# Reading the interface of a minibinder against phosphoglycerate mutase

The target was a phosphoglycerate mutase from the Bacteroidota/Chlorobiota group, possibly a single domain of it.

Target sequence: MDLYFLRHTTVAVDNDVCYGQTEIPVASSFLQEAADTMKLVPDKMHAVYFSSPTRRCIQLAEFISKRPAMQDDRLADLNFGAWERKKWDEIEEQQLESWMSDVIYQAPPDGESYEQLILRIKDFFEEIIMKNYKTVVISTHASVIRAILSYVLEIPYHRTFDMQIAFGSITKISVDGQSITVEYINRV

Starting binder: MSAFEEALEGYRKFRRLFDKYFKKREKSGEDSEDERFALALFEERFRDFLEAFENALNELEEEEEDK

Computed backbone of the complex, before any changes:
Amino acid sequence: MDLYFLRHTTVAVDNDVCYGQTEIPVASSFLQEAADTMKLVPDKMHAVYFSSPTRRCIQLAEFISKRPAMQDDRLADLNFGAWERKKWDEIEEQQLESWMSDVIYQAPPDGESYEQLILRIKDFFEEIIMKNYKTVVISTHASVIRAILSYVLEIPYHRTFDMQIAFGSITKISVDGQSITVEYINRV
Amino acid sequence: MSAFEEALEGYRKFRRLFDKYFKKREKSGEDSEDERFALALFEERFRDFLEAFENALNELEEEEEDK
């Protein structure tokens, strides 16, 4: 099984707001960026397409597949809860300081922790690799791609920031029985 | 205030909080992977903003060339 993890294309310039699951439109360069990403996806006519429910991810998946993608909530970005759509400087300093001291286990108010994100991504990945799919294309977010890499490589989540995951990039993982190989990271 | 200046202020706020906390731990001789994680998350968001900003500037240049 070949899995192609796509990071959505460049977002429009907006105020520096906190967004995870907040809807932010793509940049006007979407068609060119999506076309470039599509050239790197083999077997695109026969692949199975999954997407984060966020519009920016759906747009990329459906541009490539030319049909509706299967949405999965486990592929969503971190839920920042009450911090969604706030400017970073509008968030209370005590809340930010507390969160920064324990980012893996602390959630923003009404949000989710990175531990919760990692667990739902693990659950998605373990389910998909048990299917009989030949080629899977997954349109998602950098946080999700980092969670997959952390799981497959058995490294702490924060170490995944030693790898860049650019807008419109592809990360390929192959699964053959019990063998899991990271074929490439951040191909553009 | 421009979107760039607002993003820069947000980044500086995060960094001031991080430096304050890091100095306390440096004096104790302990580094937290959570502190490095928090910094890495915010640096990624700032890099993403700069890429979006550069993309918008390139589109303006292309529009001028089409005139």

All structures and outcomes here were computed by structure prediction, and none was measured in an assay.

The 67-residue starting design lay against the target with two helices. On helix 1, Phe14, Leu17 and Tyr21 met the target's Met100, Leu96 and Ser101, respectively. Helix 2 made most of the interface. Its Phe37 and Leu41 sat among hydrophobic target residues, including Tyr114 and Phe161, while its Glu44 and Asp48 formed salt bridges with the target's Arg146 and Arg7. Farther along, the binder's Asn55 and Glu59 hydrogen-bonded to the target's Ser29 and Ser28.

Each candidate was made by editing the best design so far and was compared with it. All edits are to the binder.

## 1. E6K/F14R/R36E/E59A

These edits, spread over both helices, lowered predicted affinity and were dropped. The candidate could not be placed reliably on the target. Previously, Glu6 had paired with the target's Lys87, Phe14 had rested against its Met100, and Glu59 had bonded to its Ser28 and Ser29, while Arg36 had no consistent partner. Charge repulsion, a charge on a hydrophobic surface and lost hydrogen bonds are all plausible causes, but none was isolated.

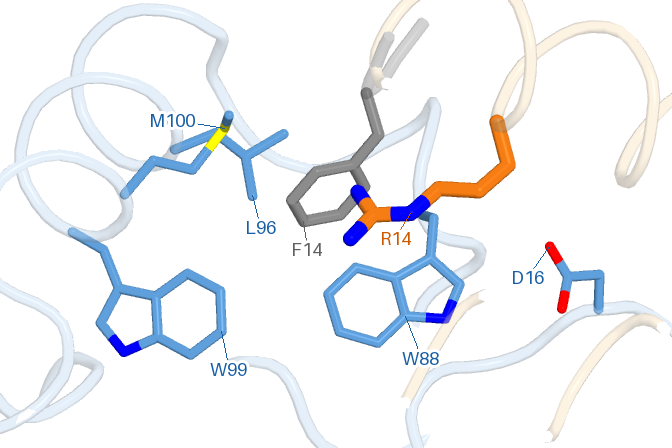
F14R, with the variant laid onto the earlier pose, showing the old side chain in gray, the new one in orange and target residues, including Trp88, Leu96 and Met100, in blue. Here and below, any dashes link polar atoms that lie close in one sampled model; the discussion ignores those that don't recur across predictions.

## 2. E33S

With E33S, early in helix 2, predicted affinity was far lower, and the starting design stayed. Glu33 had lain against the target's His158, and with serine no dependable binding mode emerged. Glutamate's reach or charge may suit the histidine, although this contact alone hardly explains so large a drop.

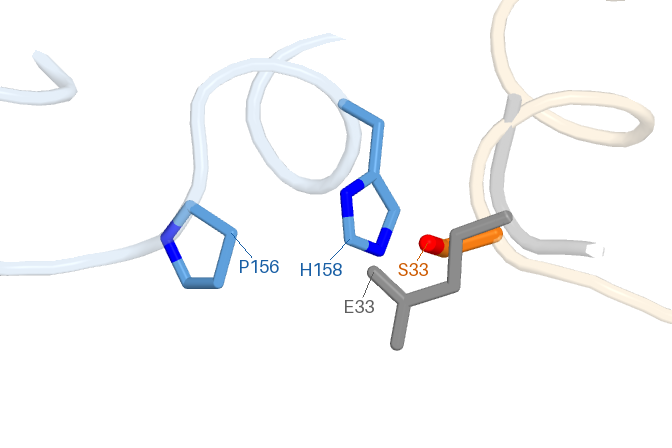
E33S beside the target's Pro156 and His158.

## 3. A38S

A38S, in helix 2, is expected to reduce affinity sharply and was discarded. The methyl group of Ala38 had touched the target's Met100, whereas the serine candidate's placement was uncertain. A hydroxyl is probably costly to bury against methionine, and serine also favors a helix less than alanine does.

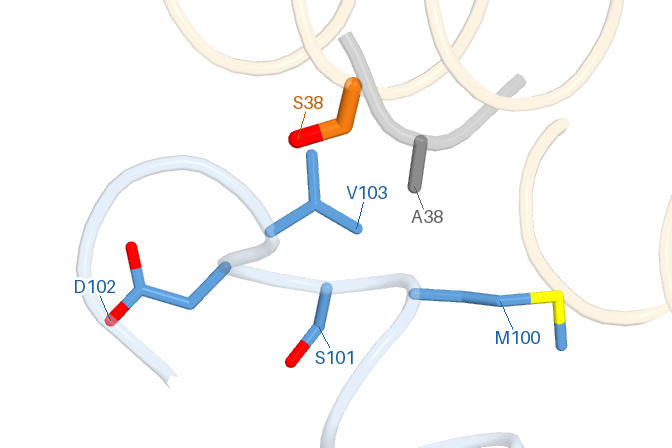
A38S with the target's Met100, Ser101, Asp102 and Val103.

## 4. N55I

Predicted affinity was higher with N55I, late in helix 2, and this candidate became the best design so far. Asn55 had touched the target's Thr10 and hydrogen-bonded to its Ser29. Isoleucine lay against both without that bond, and the binder's Glu59 also lost its bond to the Ser29 backbone. Hydrogen bonds at an interface's edge compete with water, so nonpolar contact may have been worth more here.

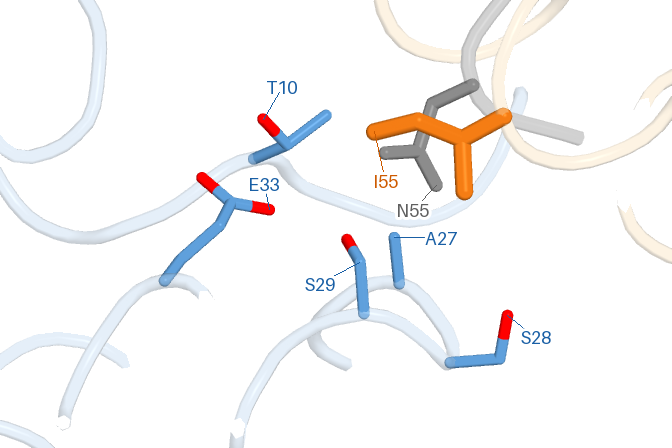
N55I near the target's Thr10, Ala27, Ser28 and Ser29.

## 5. E33N/F42N/R45Y/A52V

This set of helix 2 edits gave a far lower predicted affinity and was set aside. Beforehand, Glu33 had met the target's His158, Arg45 its Tyr19 backbone and Trp88, and Ala52 its Val13, while Phe42 had no persistent contact. Afterward, the model could not settle on an arrangement. Shortening residue 33 echoed candidate 2, but any of the edits could have contributed.

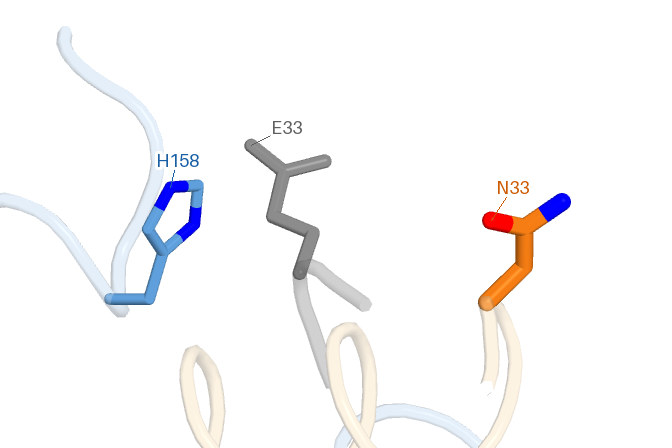
E33N and the target's His158, with the variant laid onto the earlier pose.

## 6. D34S/E35L/F37L/A40G

Together, these edits early in helix 2 are expected to enhance affinity, and all were carried forward. Asp34 had sat close to the like-charged Asp102 of the target. Ser34 removed that pairing and hydrogen-bonded to the backbone of the target's Val103 and Ile104. Leu35 lay against the target's Met100 and Ser101, where glutamate had only grazed Met100.

Leu37 kept the contacts of Phe37 with the target's Val103, Tyr114, Tyr157 and Phe161, but not with Ile104 or His158. Gly40 gave up most of alanine's contact with Phe161. Elsewhere, the binder's Arg36 reached the target's His158. Trading repulsion for hydrogen bonds is an attractive explanation, but no edit was tested alone.

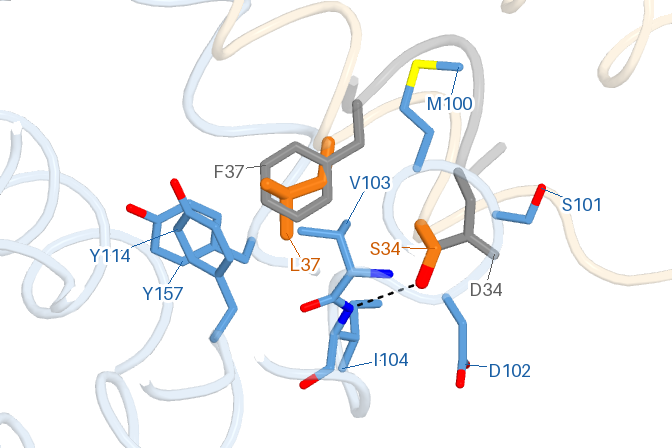
F37L and D34S among target residues including Asp102, Val103, Ile104, Tyr114 and Tyr157.

## 7. E6D

E6D, in helix 1, left predicted affinity about the same and was not kept. Aspartate preserved the salt bridge that glutamate had made with the target's Lys87, suggesting that either length of acidic side chain can serve.

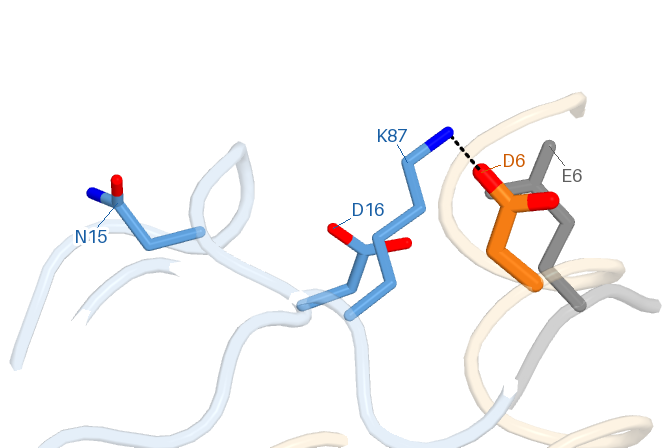
E6D with the target's Asn15, Asp16 and Lys87.

## 8. D48Y

Predicted affinity fell steeply with D48Y, in helix 2, so Asp48 stayed. It had paired with the target's Arg7 and touched its Phe167, and the tyrosine candidate found no well-defined position. Tyrosine cannot supply the negative charge, and its ring may also have been too bulky.

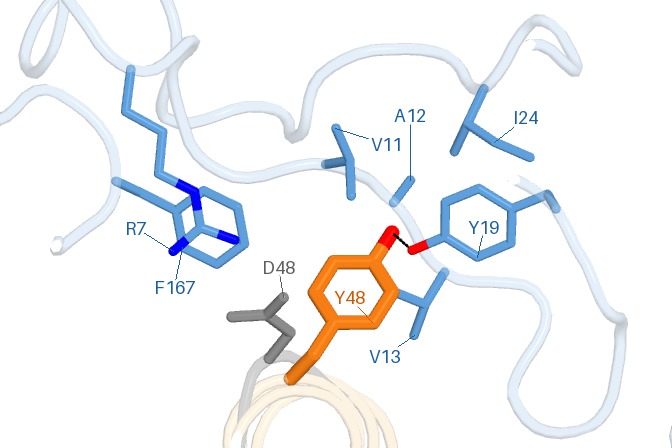
D48Y among target residues including Arg7, Val13, Tyr19 and Phe167.

## 9. L41K

L41K, midway along helix 2, is expected to reduce affinity greatly and was rejected. Leu41 had been nestled against the target's Phe80 and Trp99, whereas with lysine the modelled complex became unreliable. The likely reason is the cost of stripping water from a charge in a largely nonpolar site.

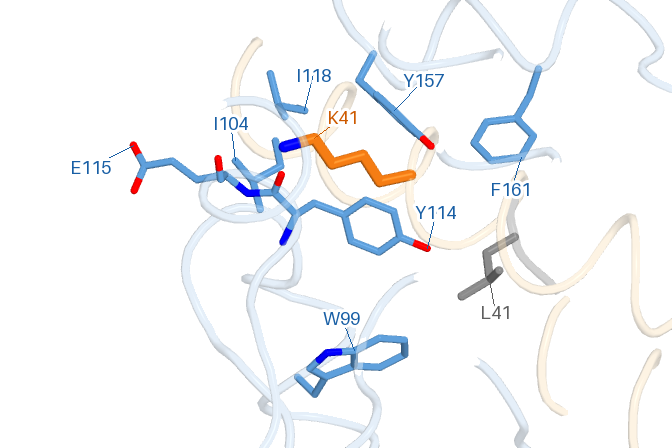
L41K near the target's Trp99, Tyr114 and Phe161, with the variant laid onto the earlier pose.

## 10. R45L

R45L, in helix 2, raised predicted affinity and became part of the best design so far. Arg45 had hydrogen-bonded to the target's Tyr19 and formed a salt bridge with its Asp77. Leucine gave these up and rested against the target's Trp88. Helix 1 contacts shifted too, with Phe18 meeting the target's Met100 and Tyr21 bonding to the backbone of its Glu97.

Arginine's polar contacts may not have repaid the cost of burying it, whereas leucine suits a tryptophan surface. A salt bridge in a model need not be a net gain.

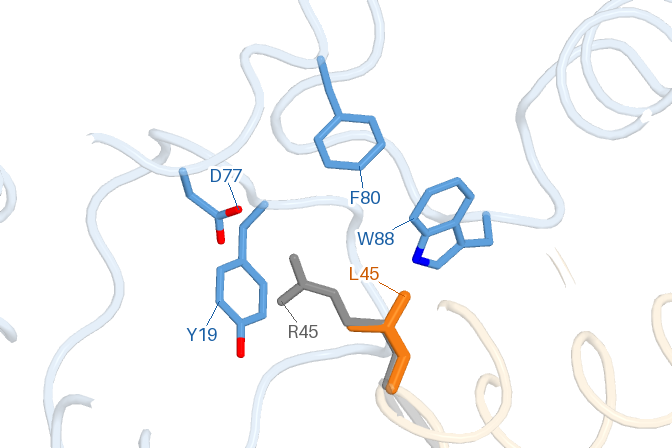
R45L with the target's Tyr19, Asp77, Phe80 and Trp88.

## 11. L41I

Predicted affinity was lower with L41I, and leucine was retained. In the best design so far, Leu41 touched the target's Tyr114, and isoleucine reached Trp99 and Phe161 as well. However, the binder's Tyr21 lost its bond to the target's Glu97, and Phe14 lost contact with Leu96, although other contacts appeared. Isoleucine branches closer to the backbone and may have altered how the helices sat. Taken with L41K, this suggests that shape matters here as well as hydrophobicity.

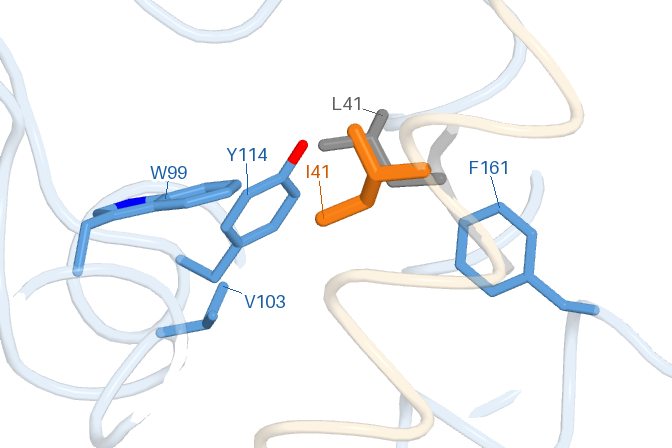
L41I with the target's Trp99, Val103, Tyr114 and Phe161.

## 12. K20R

K20R, in helix 1, made no appreciable difference to predicted affinity and was not adopted. Lys20 had no lasting partner, and arginine only brushed the target's Glu93. Both probably remained mostly in solvent.

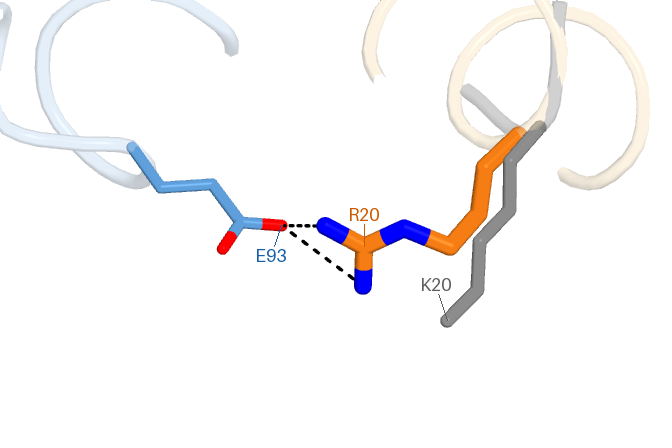
K20R and the target's Glu93.

## 13. F14V/L17M/S32R/E51K

This combination is expected to reduce affinity and was left behind. In helix 1, Phe14 had touched the target's Trp88 and Leu96, and valine kept Trp88 but exchanged Leu96 for Asp16. Met17 reached the target's Trp88, Asp89 and Leu96, where leucine had only skimmed Asp89. In the loop, Arg32 lost serine's faint contact with the target's Ser101, and in helix 2, Lys51 met the target's Phe167 as glutamate had.

The binder's Tyr21 again lost its backbone bond to the target's Glu97. Methionine may have compensated poorly for the missing aromatic ring, but the edits' effects cannot be separated.

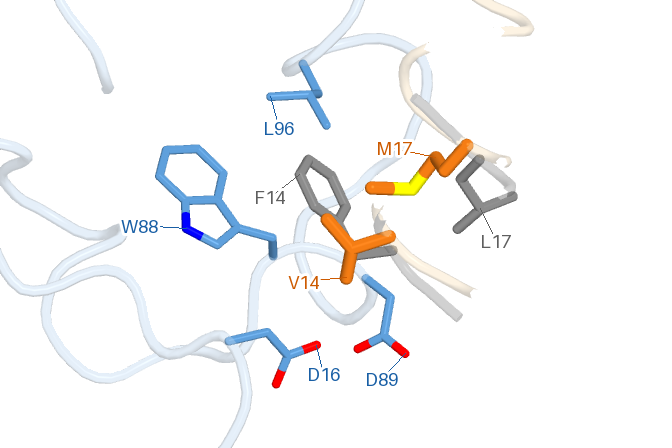
F14V and L17M with the target's Asp16, Trp88, Asp89 and Leu96.

## 14. D31I

With D31I, in the loop between the helices, predicted affinity was far lower, so Asp31 remained. Neither side chain made regular contact with the target, so direct contacts do not explain the result. Elsewhere, the binder's Phe14, Phe18 and Leu41 lost touch with the target's Leu96, Met100 and Tyr114, respectively. Aspartate often stabilizes a turn or the start of a helix, and it may have helped position the helices here.

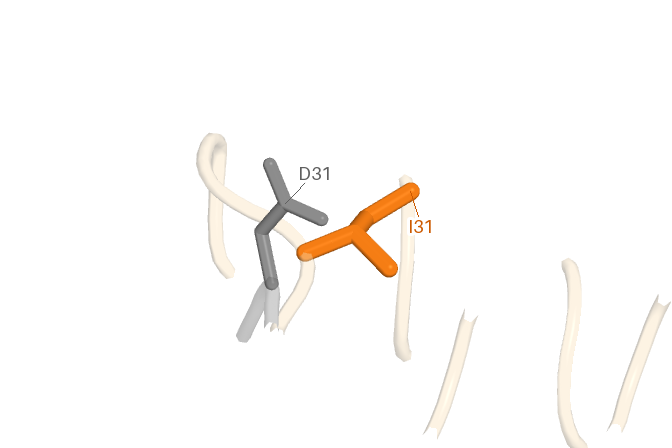
D31I, with no target residue close enough to be drawn.

## 15. E33S

Tried again on the best design so far, E33S lowered predicted affinity, less severely than in candidate 2, and was dropped. Serine retained only a trace of glutamate's contact with the target's His158. The binder's Ser34 and Tyr21 lost their bonds to the backbone of the target's Ile104 and Glu97, respectively, although helix 1 gained some nonpolar contacts. The intervening edits may have cushioned the loss.

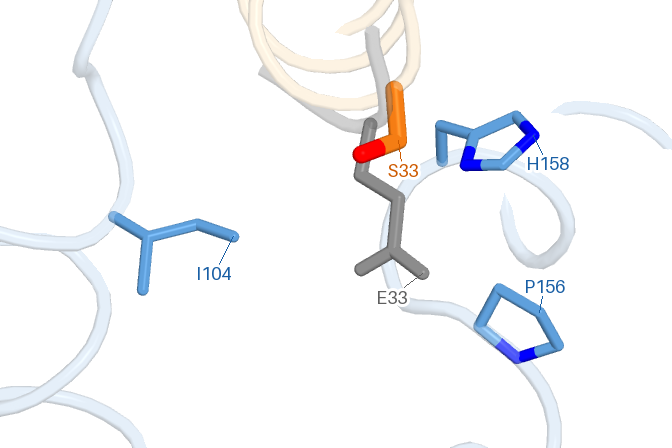
E33S with the target's Ile104, Pro156 and His158.

## 16. E59D

Predicted affinity was essentially unchanged by E59D, late in helix 2, and glutamate was kept. Aspartate made the same hydrogen bond to the target's Ser28, so this peripheral site appeared to tolerate a shorter acid.

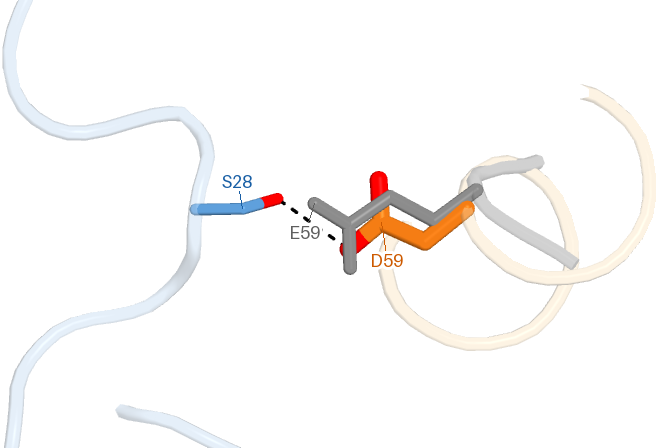
E59D and the target's Ser28.

## 17. E33V

E33V is expected to reduce affinity and was not carried forward. Valine kept glutamate's contact with the target's His158 and added Ile104, yet the backbone bonds lost in candidate 15 disappeared again. Touching the histidine was evidently not enough. Serine, valine and, in combination, asparagine all fared worse, which suggests a role for glutamate's length, charge or helix preference.

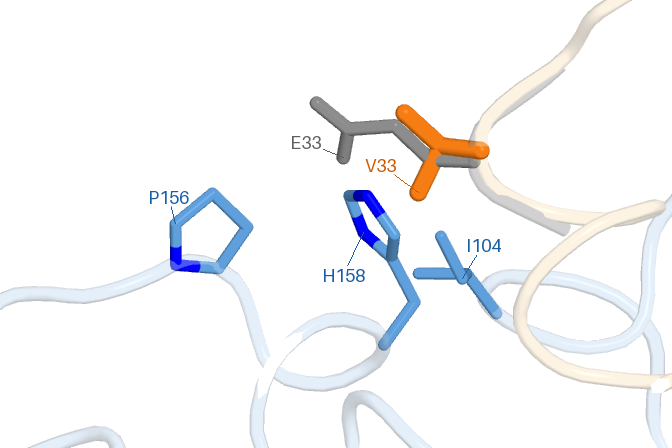
E33V with the target's Ile104, Pro156 and His158.

## What this target wants from a binder

The best design overall was candidate 10, which carried D34S/E35L/F37L/A40G/R45L/N55I. Its predicted affinity was far higher than the starting design's, and its interface was modelled with confidence.

Final binder: MSAFEEALEGYRKFRRLFDKYFKKREKSGEDSESLRLALGLFEELFRDFLEAFEIALNELEEEEEDK

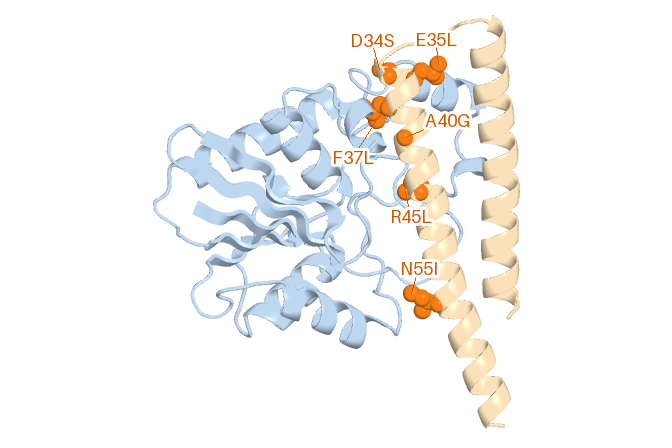
The final complex, with the target in pale blue, the binder in pale orange and side chains that differ from the start as orange spheres.

The predictions favor a nonpolar center on helix 2: Leu41 against the target's Tyr114, Ala38 against its Met100 and Leu45 against its Trp88, with Ile55 farther out by its Thr10. Leu37 and Phe42 extended this surface, as did Phe14, Phe18 and Tyr21 on helix 1, though none was tested alone.

Around that center, they favor specific polar residues: Asp48 opposite the target's Arg7, Glu33 beside its His158, and Asp31 in the binder's loop. Glu44, never edited, paired with the target's Arg146. Ser34, adopted as part of a group, bonded to the target's backbone where an acid had faced Asp102. Binder positions 6, 20 and 59 accepted conservative swaps.

The predictions argue against a hydroxyl at binder position 38, lysine or isoleucine at 41, tyrosine in place of the acid at 48, shorter neutral residues at 33 and isoleucine at 31. They favor side chains that fit their site while preserving the rest of the interface, even over those that touch more of the target.